Q: How does a nanobody grip a site where strands and loops mix charged side chains, hydrophobic ones and small residues that leave the backbone exposed? That is the problem posed by the target, UniProt Q54MT0.

Target sequence: MRPISLRLHERPITQVLFNREGDLLFVAAKDKLVSLWYTTNGERIGSYQCGGVVYSIDVSQDSKYLITASADAKARVWDVSSGRQLDSTDFEVSARSIEFSQGDKQILVVTDQVMGCQAKIHVFDFDKDEVRKLNKSYTLPSPQCKITQATWGPLNKTIFASCEDGAVRIYCTEKRELIKTILDHNKLVTRIEWTKHRIMFMTCSKDGTAKLYDTKTLKLLRTFDTGRPINAAGISPLKPHVILGGGQSAESVTTTKVDASQFKVRFFHIVYGEELGGLIGHIGPVHSICFTPDGKTFATGGEEGLVQVNHLDESYFEFDDDLVYNPPVQH

Starting nanobody: QVQLVESGGGLVQPGGSLRLSCAASGFTFSKYKMTWVRQAPGKGPEWIATIESGGSTMYDDSTKGRFTISRDNAKNTLYLQMTSLKPEDTALYYCAKEPWTHRPEGQYTFDYRGPGTQVTVSS

Here is the predicted structure of the unmutated complex.
Amino acid sequence: MRPISLRLHERPITQVLFNREGDLLFVAAKDKLVSLWYTTNGERIGSYQCGGVVYSIDVSQDSKYLITASADAKARVWDVSSGRQLDSTDFEVSARSIEFSQGDKQILVVTDQVMGCQAKIHVFDFDKDEVRKLNKSYTLPSPQCKITQATWGPLNKTIFASCEDGAVRIYCTEKRELIKTILDHNKLVTRIEWTKHRIMFMTCSKDGTAKLYDTKTLKLLRTFDTGRPINAAGISPLKPHVILGGGQSAESVTTTKVDASQFKVRFFHIVYGEELGGLIGHIGPVHSICFTPDGKTFATGGEEGLVQVNHLDESYFEFDDDLVYNPPVQH
Amino acid sequence: QVQLVESGGGLVQPGGSLRLSCAASGFTFSKYKMTWVRQAPGKGPEWIATIESGGSTMYDDSTKGRFTISRDNAKNTLYLQMTSLKPEDTALYYCAKEPWTHRPEGQYTFDYRGPGTQVTVSS
């Protein structure tokens, strides 16, 4: 594979995200900027400047609206094509995670926990036909710990929150209450990623493991142990493959040299559990991984500000030919 | 090297009309959306209109119905037809090519822009 390298950002990448068509790539970073690129050739289209670090982004299914969550305590709505800010809302503290509901009728926002302010999960109505795009909001009961991400469950009936204490907390949207706590990680959960059709989900953790669950039963199906903090996962929509990325966080920056192999992205077979290979390219921790919806391209974003866009070739699609089956570990 | 050169500005009375032109070279003009921006003294850049490579147009509300953006891909030329001009339309008008950056203060900057042509509307 020969990646396209995008080198605009000089601060850590927080998120890479493809639109539904897979022809656009959005990149959020700690330099307060979201950049927009063509997927096929890596040509930059534009940038969206926020007033603080951009922690999280999402794009509507029609690719017309970008939403951003940033350290300046704002969620913003942007017109993708023009770059114009269409709406914003203020919070008391940093906005850490943001996501459209399936169907784009609502927006989920997580705000930070600081002294005197609990972490909150906010749900807004999104109305593309109004001047005020964000209106009518409610909050869910606070988990009383920091939340790294919140994401919509199947059919928007639940909200999953990944938490700093190692829990995944699940809320019912109709009853607006906590209905389940999964405490299988012993360090913060960095990310929740969904398989195609949300029939399974994967959790990533600083404890060095990623865990795969059946969404309907919440049963743990498999644990992937990399031995290093996992910040991100990319789950192929086309093959039973997952790409895991991470490495030591920025807090471990010392005089000690770090071997670049520690930051390689690693490929695993979801069913067999075996490592399929790795790709070296980043010289710092990987923070975000995303596949295009057709499964033919994935992007990675790292601590050093590098984004790599990988167009997969036939060798990737032939990885599975000689694998030995490893049944999922049940607990 | 990307070059954009505007022309057609000048002094006009309120209610008058002007047609601005932007000659483009150094890139495949027909592949890119093109934008008109204006900047009055002491103010930030103001987006006016954009035309997509396929011809679809978008306008700022303040100029919608009075200004018309168009392009001639055979001549590598972008146009802005301005009618019903008002004193508040007085500004430096320039054409621009992506990439763009939209900043928090409403500033709208482009990596590639022309030097601009002055439009002055006064009685």

A: It needs both hydrogen-bond partners and side chains of a fitting shape. All the complexes here are models, and the outcomes are predicted from them, not measured. Numbering runs sequentially along each chain, with no antibody scheme. Each candidate mutates the template, the best binder so far.

Q: In the binder's CDR3, Trp100 hydrogen-bonds to the backbone of target Ile45 and Ser47 and lies against Gly46, Tyr48, Ser82 and Gly83. Binder Thr101 rests on target Ser47, and His102 pairs its backbone with target Ser47 and Gln49. Is affinity gained or lost with Trp100 to His, Thr101 to Gln and His102 to Thr?

A: Predicted affinity falls sharply, and no reliable pose emerges. The backbone pairing may be disrupted, but no single mutation can be blamed.

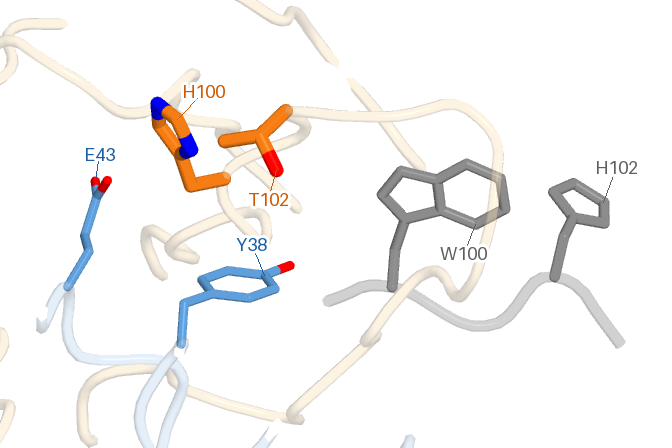
Trp100 to His and His102 to Thr, with old side chains gray, new ones orange, and target Tyr38 and Glu43 blue. The close-ups each come from a single predicted structure, whose polar contacts are dashed; only those that persist from model to model count as bonds in the text.

Q: Binder Pro99 sits against target Arg44. Does a candidate with Pro99 to Ile and Trp100 to Tyr bind less well than the template?

A: Yes, far less well in the prediction, with no dependable placement. Keeping an aromatic ring at position 100 is not enough in this combination.

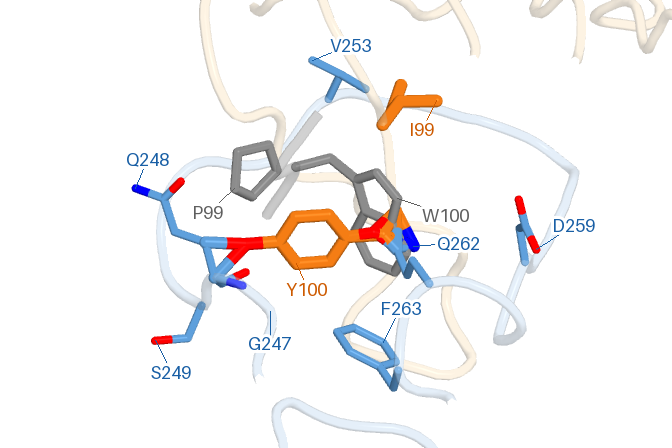
Pro99 to Ile and Trp100 to Tyr, with target residues including Gln248, Val253 and Phe263.

Q: Binder Glu98 only grazes target Tyr38, Arg44 and Ile45, while His102 also leans on target Gly83 and Arg84. Will the target be held less tightly after Glu98 to Ile and His102 to Gln?

A: Yes, much less tightly, as modelled. The pose is too uncertain to interpret, and the starting design remains the template.

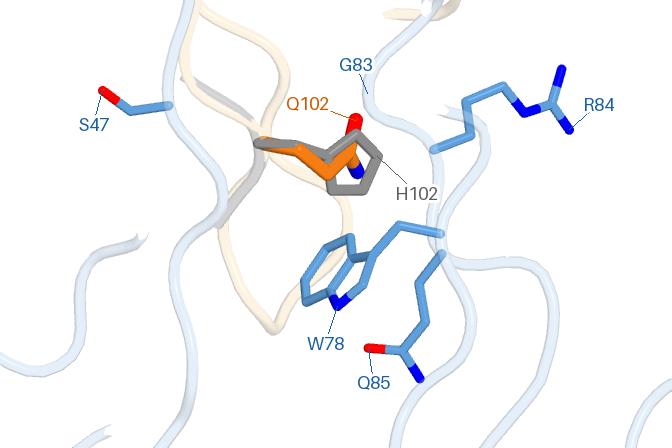
His102 to Gln, with target Ser47, Trp78, Gly83, Arg84 and Gln85.

Q: Binder Lys33 in CDR1 hydrogen-bonds to the backbone of target Ser81, and binder Arg103 to target Gln49. Do Lys33 to Ala, His102 to Tyr and Arg103 to Asn strengthen the hold?

A: Yes, predicted binding is slightly stronger, and all three enter the template. Ala33 has no steady contact, Asn103 rests against target Gln49, and Tyr102 keeps the histidine's backbone pairing and packing. The larger ring may cover target Gly83 and Arg84 better, though its contribution is not isolated.

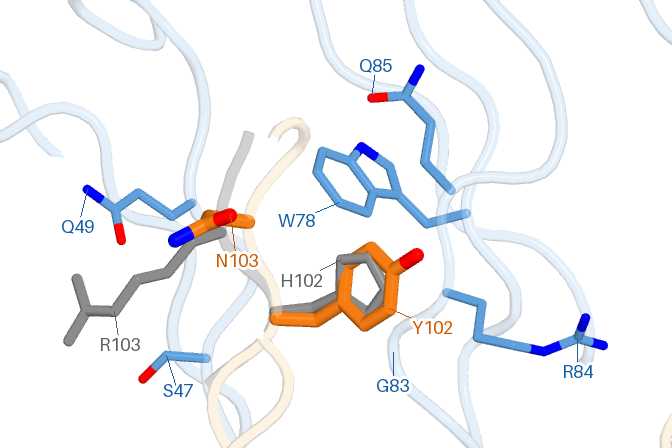
His102 to Tyr and Arg103 to Asn, with target residues including Ser47, Gln49, Gly83 and Arg84.

Q: Binder Thr101 now just brushes target Arg44, Ser47 and Gln49. Tell me whether Thr101 to Asn gains or loses affinity.

A: It is predicted to lose a great deal, leaving no trustworthy pose. Such light contacts do not explain so large a loss.

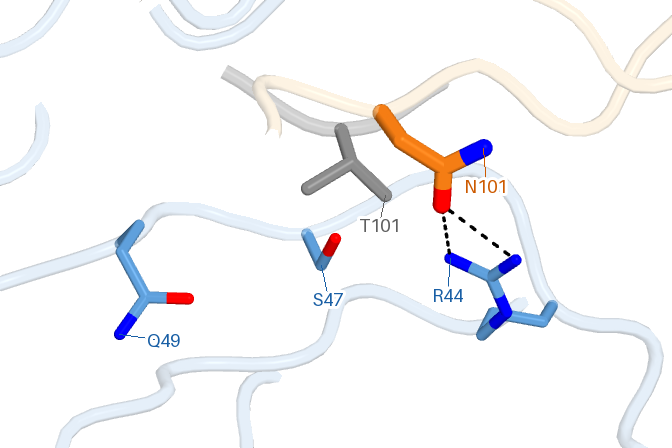
Thr101 to Asn, with target Arg44, Ser47 and Gln49.

Q: At that same lightly contacting position, does Thr101 to Ala bind less well than the template?

A: Yes, computed binding is far weaker, again without a settled pose. Since both a polar and a small replacement fare badly, threonine's branched side chain may help hold the loop in shape.

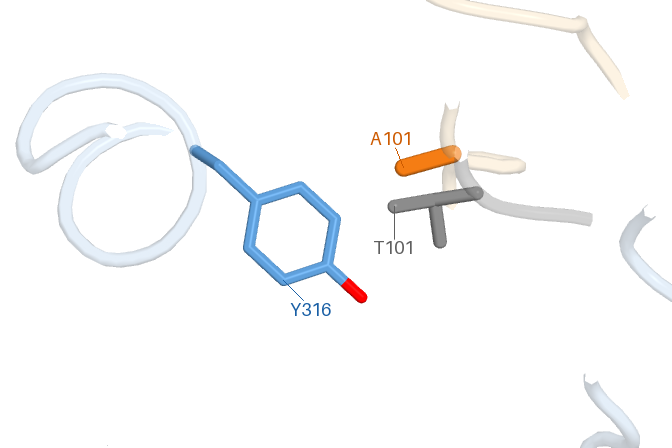
Thr101 to Ala, with target Tyr316.

Q: Binder Tyr108, further along CDR3, hydrogen-bonds to the backbone of target Ser82. Will binding be looser after Tyr108 to His?

A: Yes, it is expected to be much looser, and the binder cannot be placed reliably. The shorter histidine plausibly cannot reach that backbone.

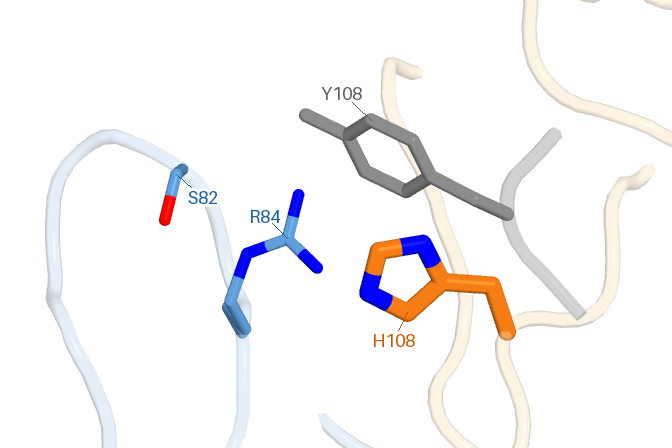
Tyr108 to His, with target Ser82 and Arg84.

Q: Binder Glu52 in CDR2 makes only glancing contact with target Ser81. Does Glu52 to Phe strengthen the grip?

A: Yes, greatly, in the prediction, and it joins the template. Phe52 nestles against target Tyr38, Glu43 and Ile45. Binder Ser53 gains hydrogen bonds to target Glu43, and binder Met58 meets target Ile45. Some contacts go: binder Tyr32's bond to Glu43, Trp100's backbone pairing with Ile45, and Asn103's packing against Gln49. The ring probably buries a hydrophobic patch, and removing a negative charge may ease the approach to target Glu43.

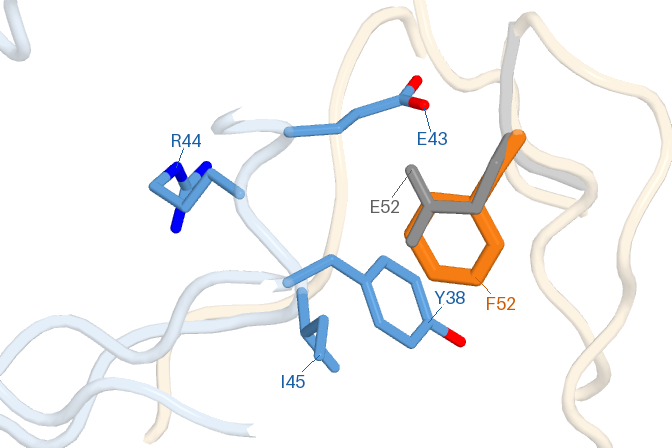
Glu52 to Phe, with target Tyr38, Glu43, Arg44 and Ile45.

Q: Binder Ser53 now bonds to target Glu43 through both backbone and side chain. Does Ser53 to Asn gain or lose affinity?

A: Neither; predicted affinity is about the same, so serine stays. Asn53 keeps only the backbone bond. Binder Tyr102 picks up target Trp78, while binder Pro99 and Trp100 lose backbone bonds to target Arg44. The serine hydroxyl may be dispensable, or these shifts may cancel.

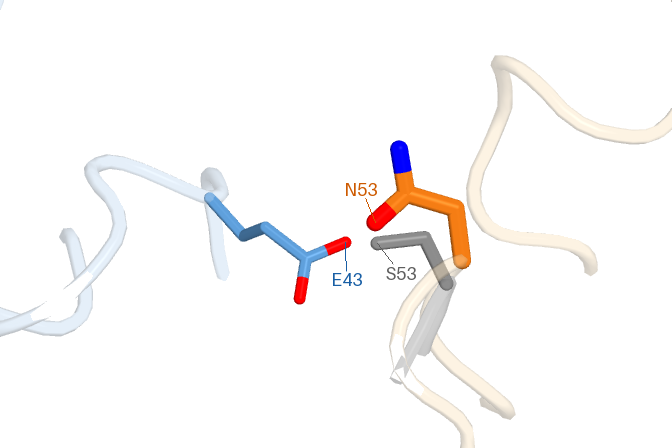
Ser53 to Asn, with target Glu43.

Q: Binder Trp100 spans target Gly46 to Tyr48 and Ser81 to Gly83, with hydrogen bonds to Arg44, Ser47 and Ser81. Does Trp100 to Val bind less well than the template?

A: Yes, the model has it binding far less well, with no credible pose. Valine is probably too small to bridge strand and loop as the indole ring does.

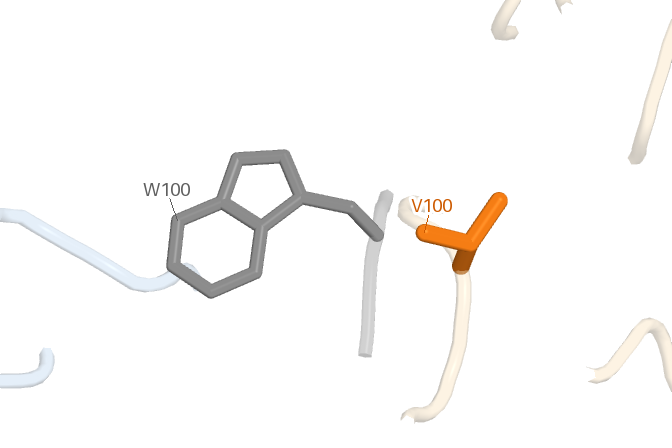
Trp100 to Val, with no target residue near enough to draw.

Q: Binder Pro99 lies against target Arg44 and Ile45, and its backbone bonds to that arginine. Will the target be bound less tightly after Pro99 to Thr?

A: No, more tightly by prediction, and the mutation is carried forward. Thr99 retains those contacts and adds a hydrogen bond to the backbone of target Ile45. Unlike proline, threonine can donate hydrogen bonds. That gain seems to outweigh losing binder Glu98's salt bridge to target Arg44 and Trp100's contacts with target Ser81.

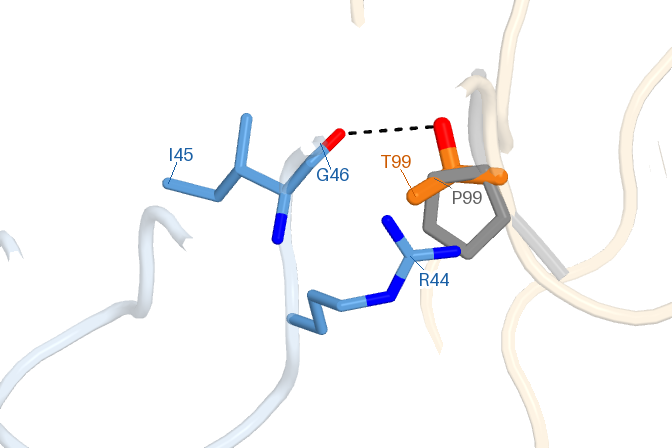
Pro99 to Thr, with target Arg44, Ile45 and Gly46.

Q: Binder Tyr102 pairs with the backbone of target Ser47 and Gln49 and covers Gly83 and Arg84. Does Tyr102 to Ser strengthen binding?

A: No, modelled binding is slightly weaker, so tyrosine stays. Ser102 keeps the pairing and adds bonds to the backbone of target Ser47 and Gly83, but leaves Arg84. Binder Asp60 loses its salt bridge to that arginine, binder Trp47 leaves target Ser82, and binder Pro104 shifts from target Gln49 to Arg76 and Trp78. The new bonds may partly compensate for the missing ring.

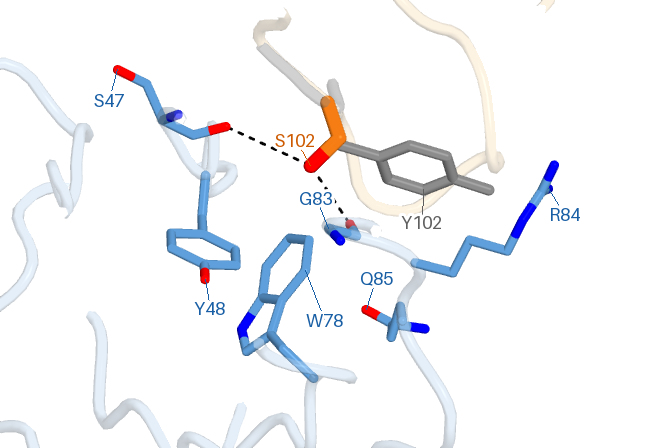
Tyr102 to Ser, with target residues including Ser47, Trp78, Gly83 and Arg84.

Q: Binder Trp100 and Tyr102 both pair with target Ser47 and touch Gly83. Is affinity gained or lost with Trp100 to Thr and Tyr102 to Leu?

A: Computed affinity drops steeply, and no convincing pose remains. Removing both rings probably strips away too much packing, though their effects cannot be separated here.

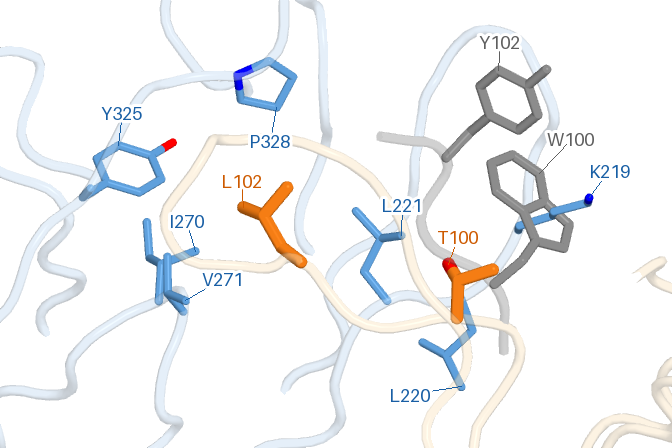
Trp100 to Thr and Tyr102 to Leu, with target residues including Leu220, Ile270 and Tyr325.

Q: Binder Trp100 still bridges target Gly46 to Tyr48 and the loop at Ser82 and Gly83. Does Trp100 to Leu alone bind less well than the template?

A: Yes, far less well, the prediction says, and its placement is uncertain. Together with valine, this suggests that hydrophobicity is insufficient and the broad, flat ring matters.

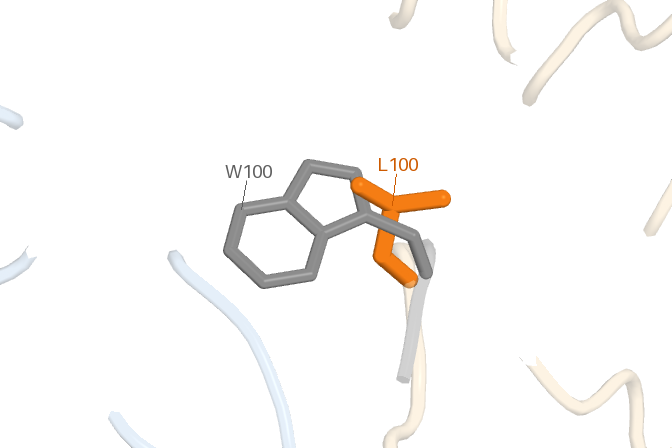
Trp100 to Leu, with no target residue within drawing range.

Q: Which candidate ranks highest overall?

A: The one carrying Lys33 to Ala, Glu52 to Phe, Pro99 to Thr, His102 to Tyr and Arg103 to Asn. It is predicted to bind far better than the start, with a confidently modelled interface.

Its sequence: QVQLVESGGGLVQPGGSLRLSCAASGFTFSKYAMTWVRQAPGKGPEWIATIFSGGSTMYDDSTKGRFTISRDNAKNTLYLQMTSLKPEDTALYYCAKETWTYNPEGQYTFDYRGPGTQVTVSS

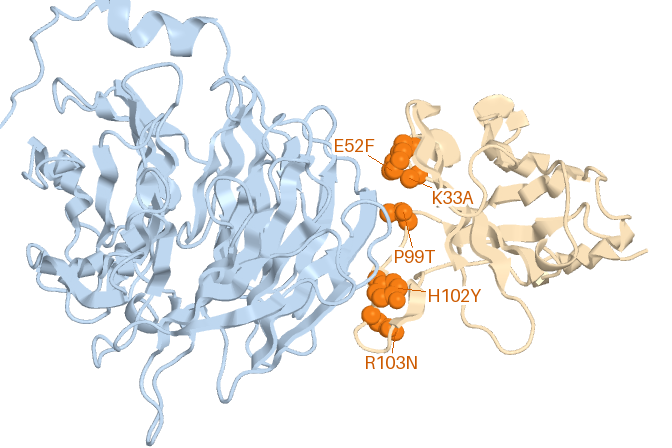
The final complex, with the target pale blue, the binder pale orange, and side chains that differ from the start as orange spheres.

Q: So what does this target want from a binder?

A: The predictions favor a CDR3 that pairs its backbone with target Ser47 and Gln49 and lays Trp100 between that strand and the loop at target Ser82 and Gly83. Around it on the binder, they favor a hydrogen-bond donor, threonine, at 99, threonine at 101, and tyrosine at 108 to reach the target backbone. Tyrosine at 102 has only a slight edge over serine.

In CDR2, they strongly favor phenylalanine over glutamate at 52, facing target Tyr38, Glu43 and Ile45, while 53 accepts serine or asparagine. They argue against shrinking Trp100, shortening Tyr108, or treating Thr101 as free to change just because its contacts look light.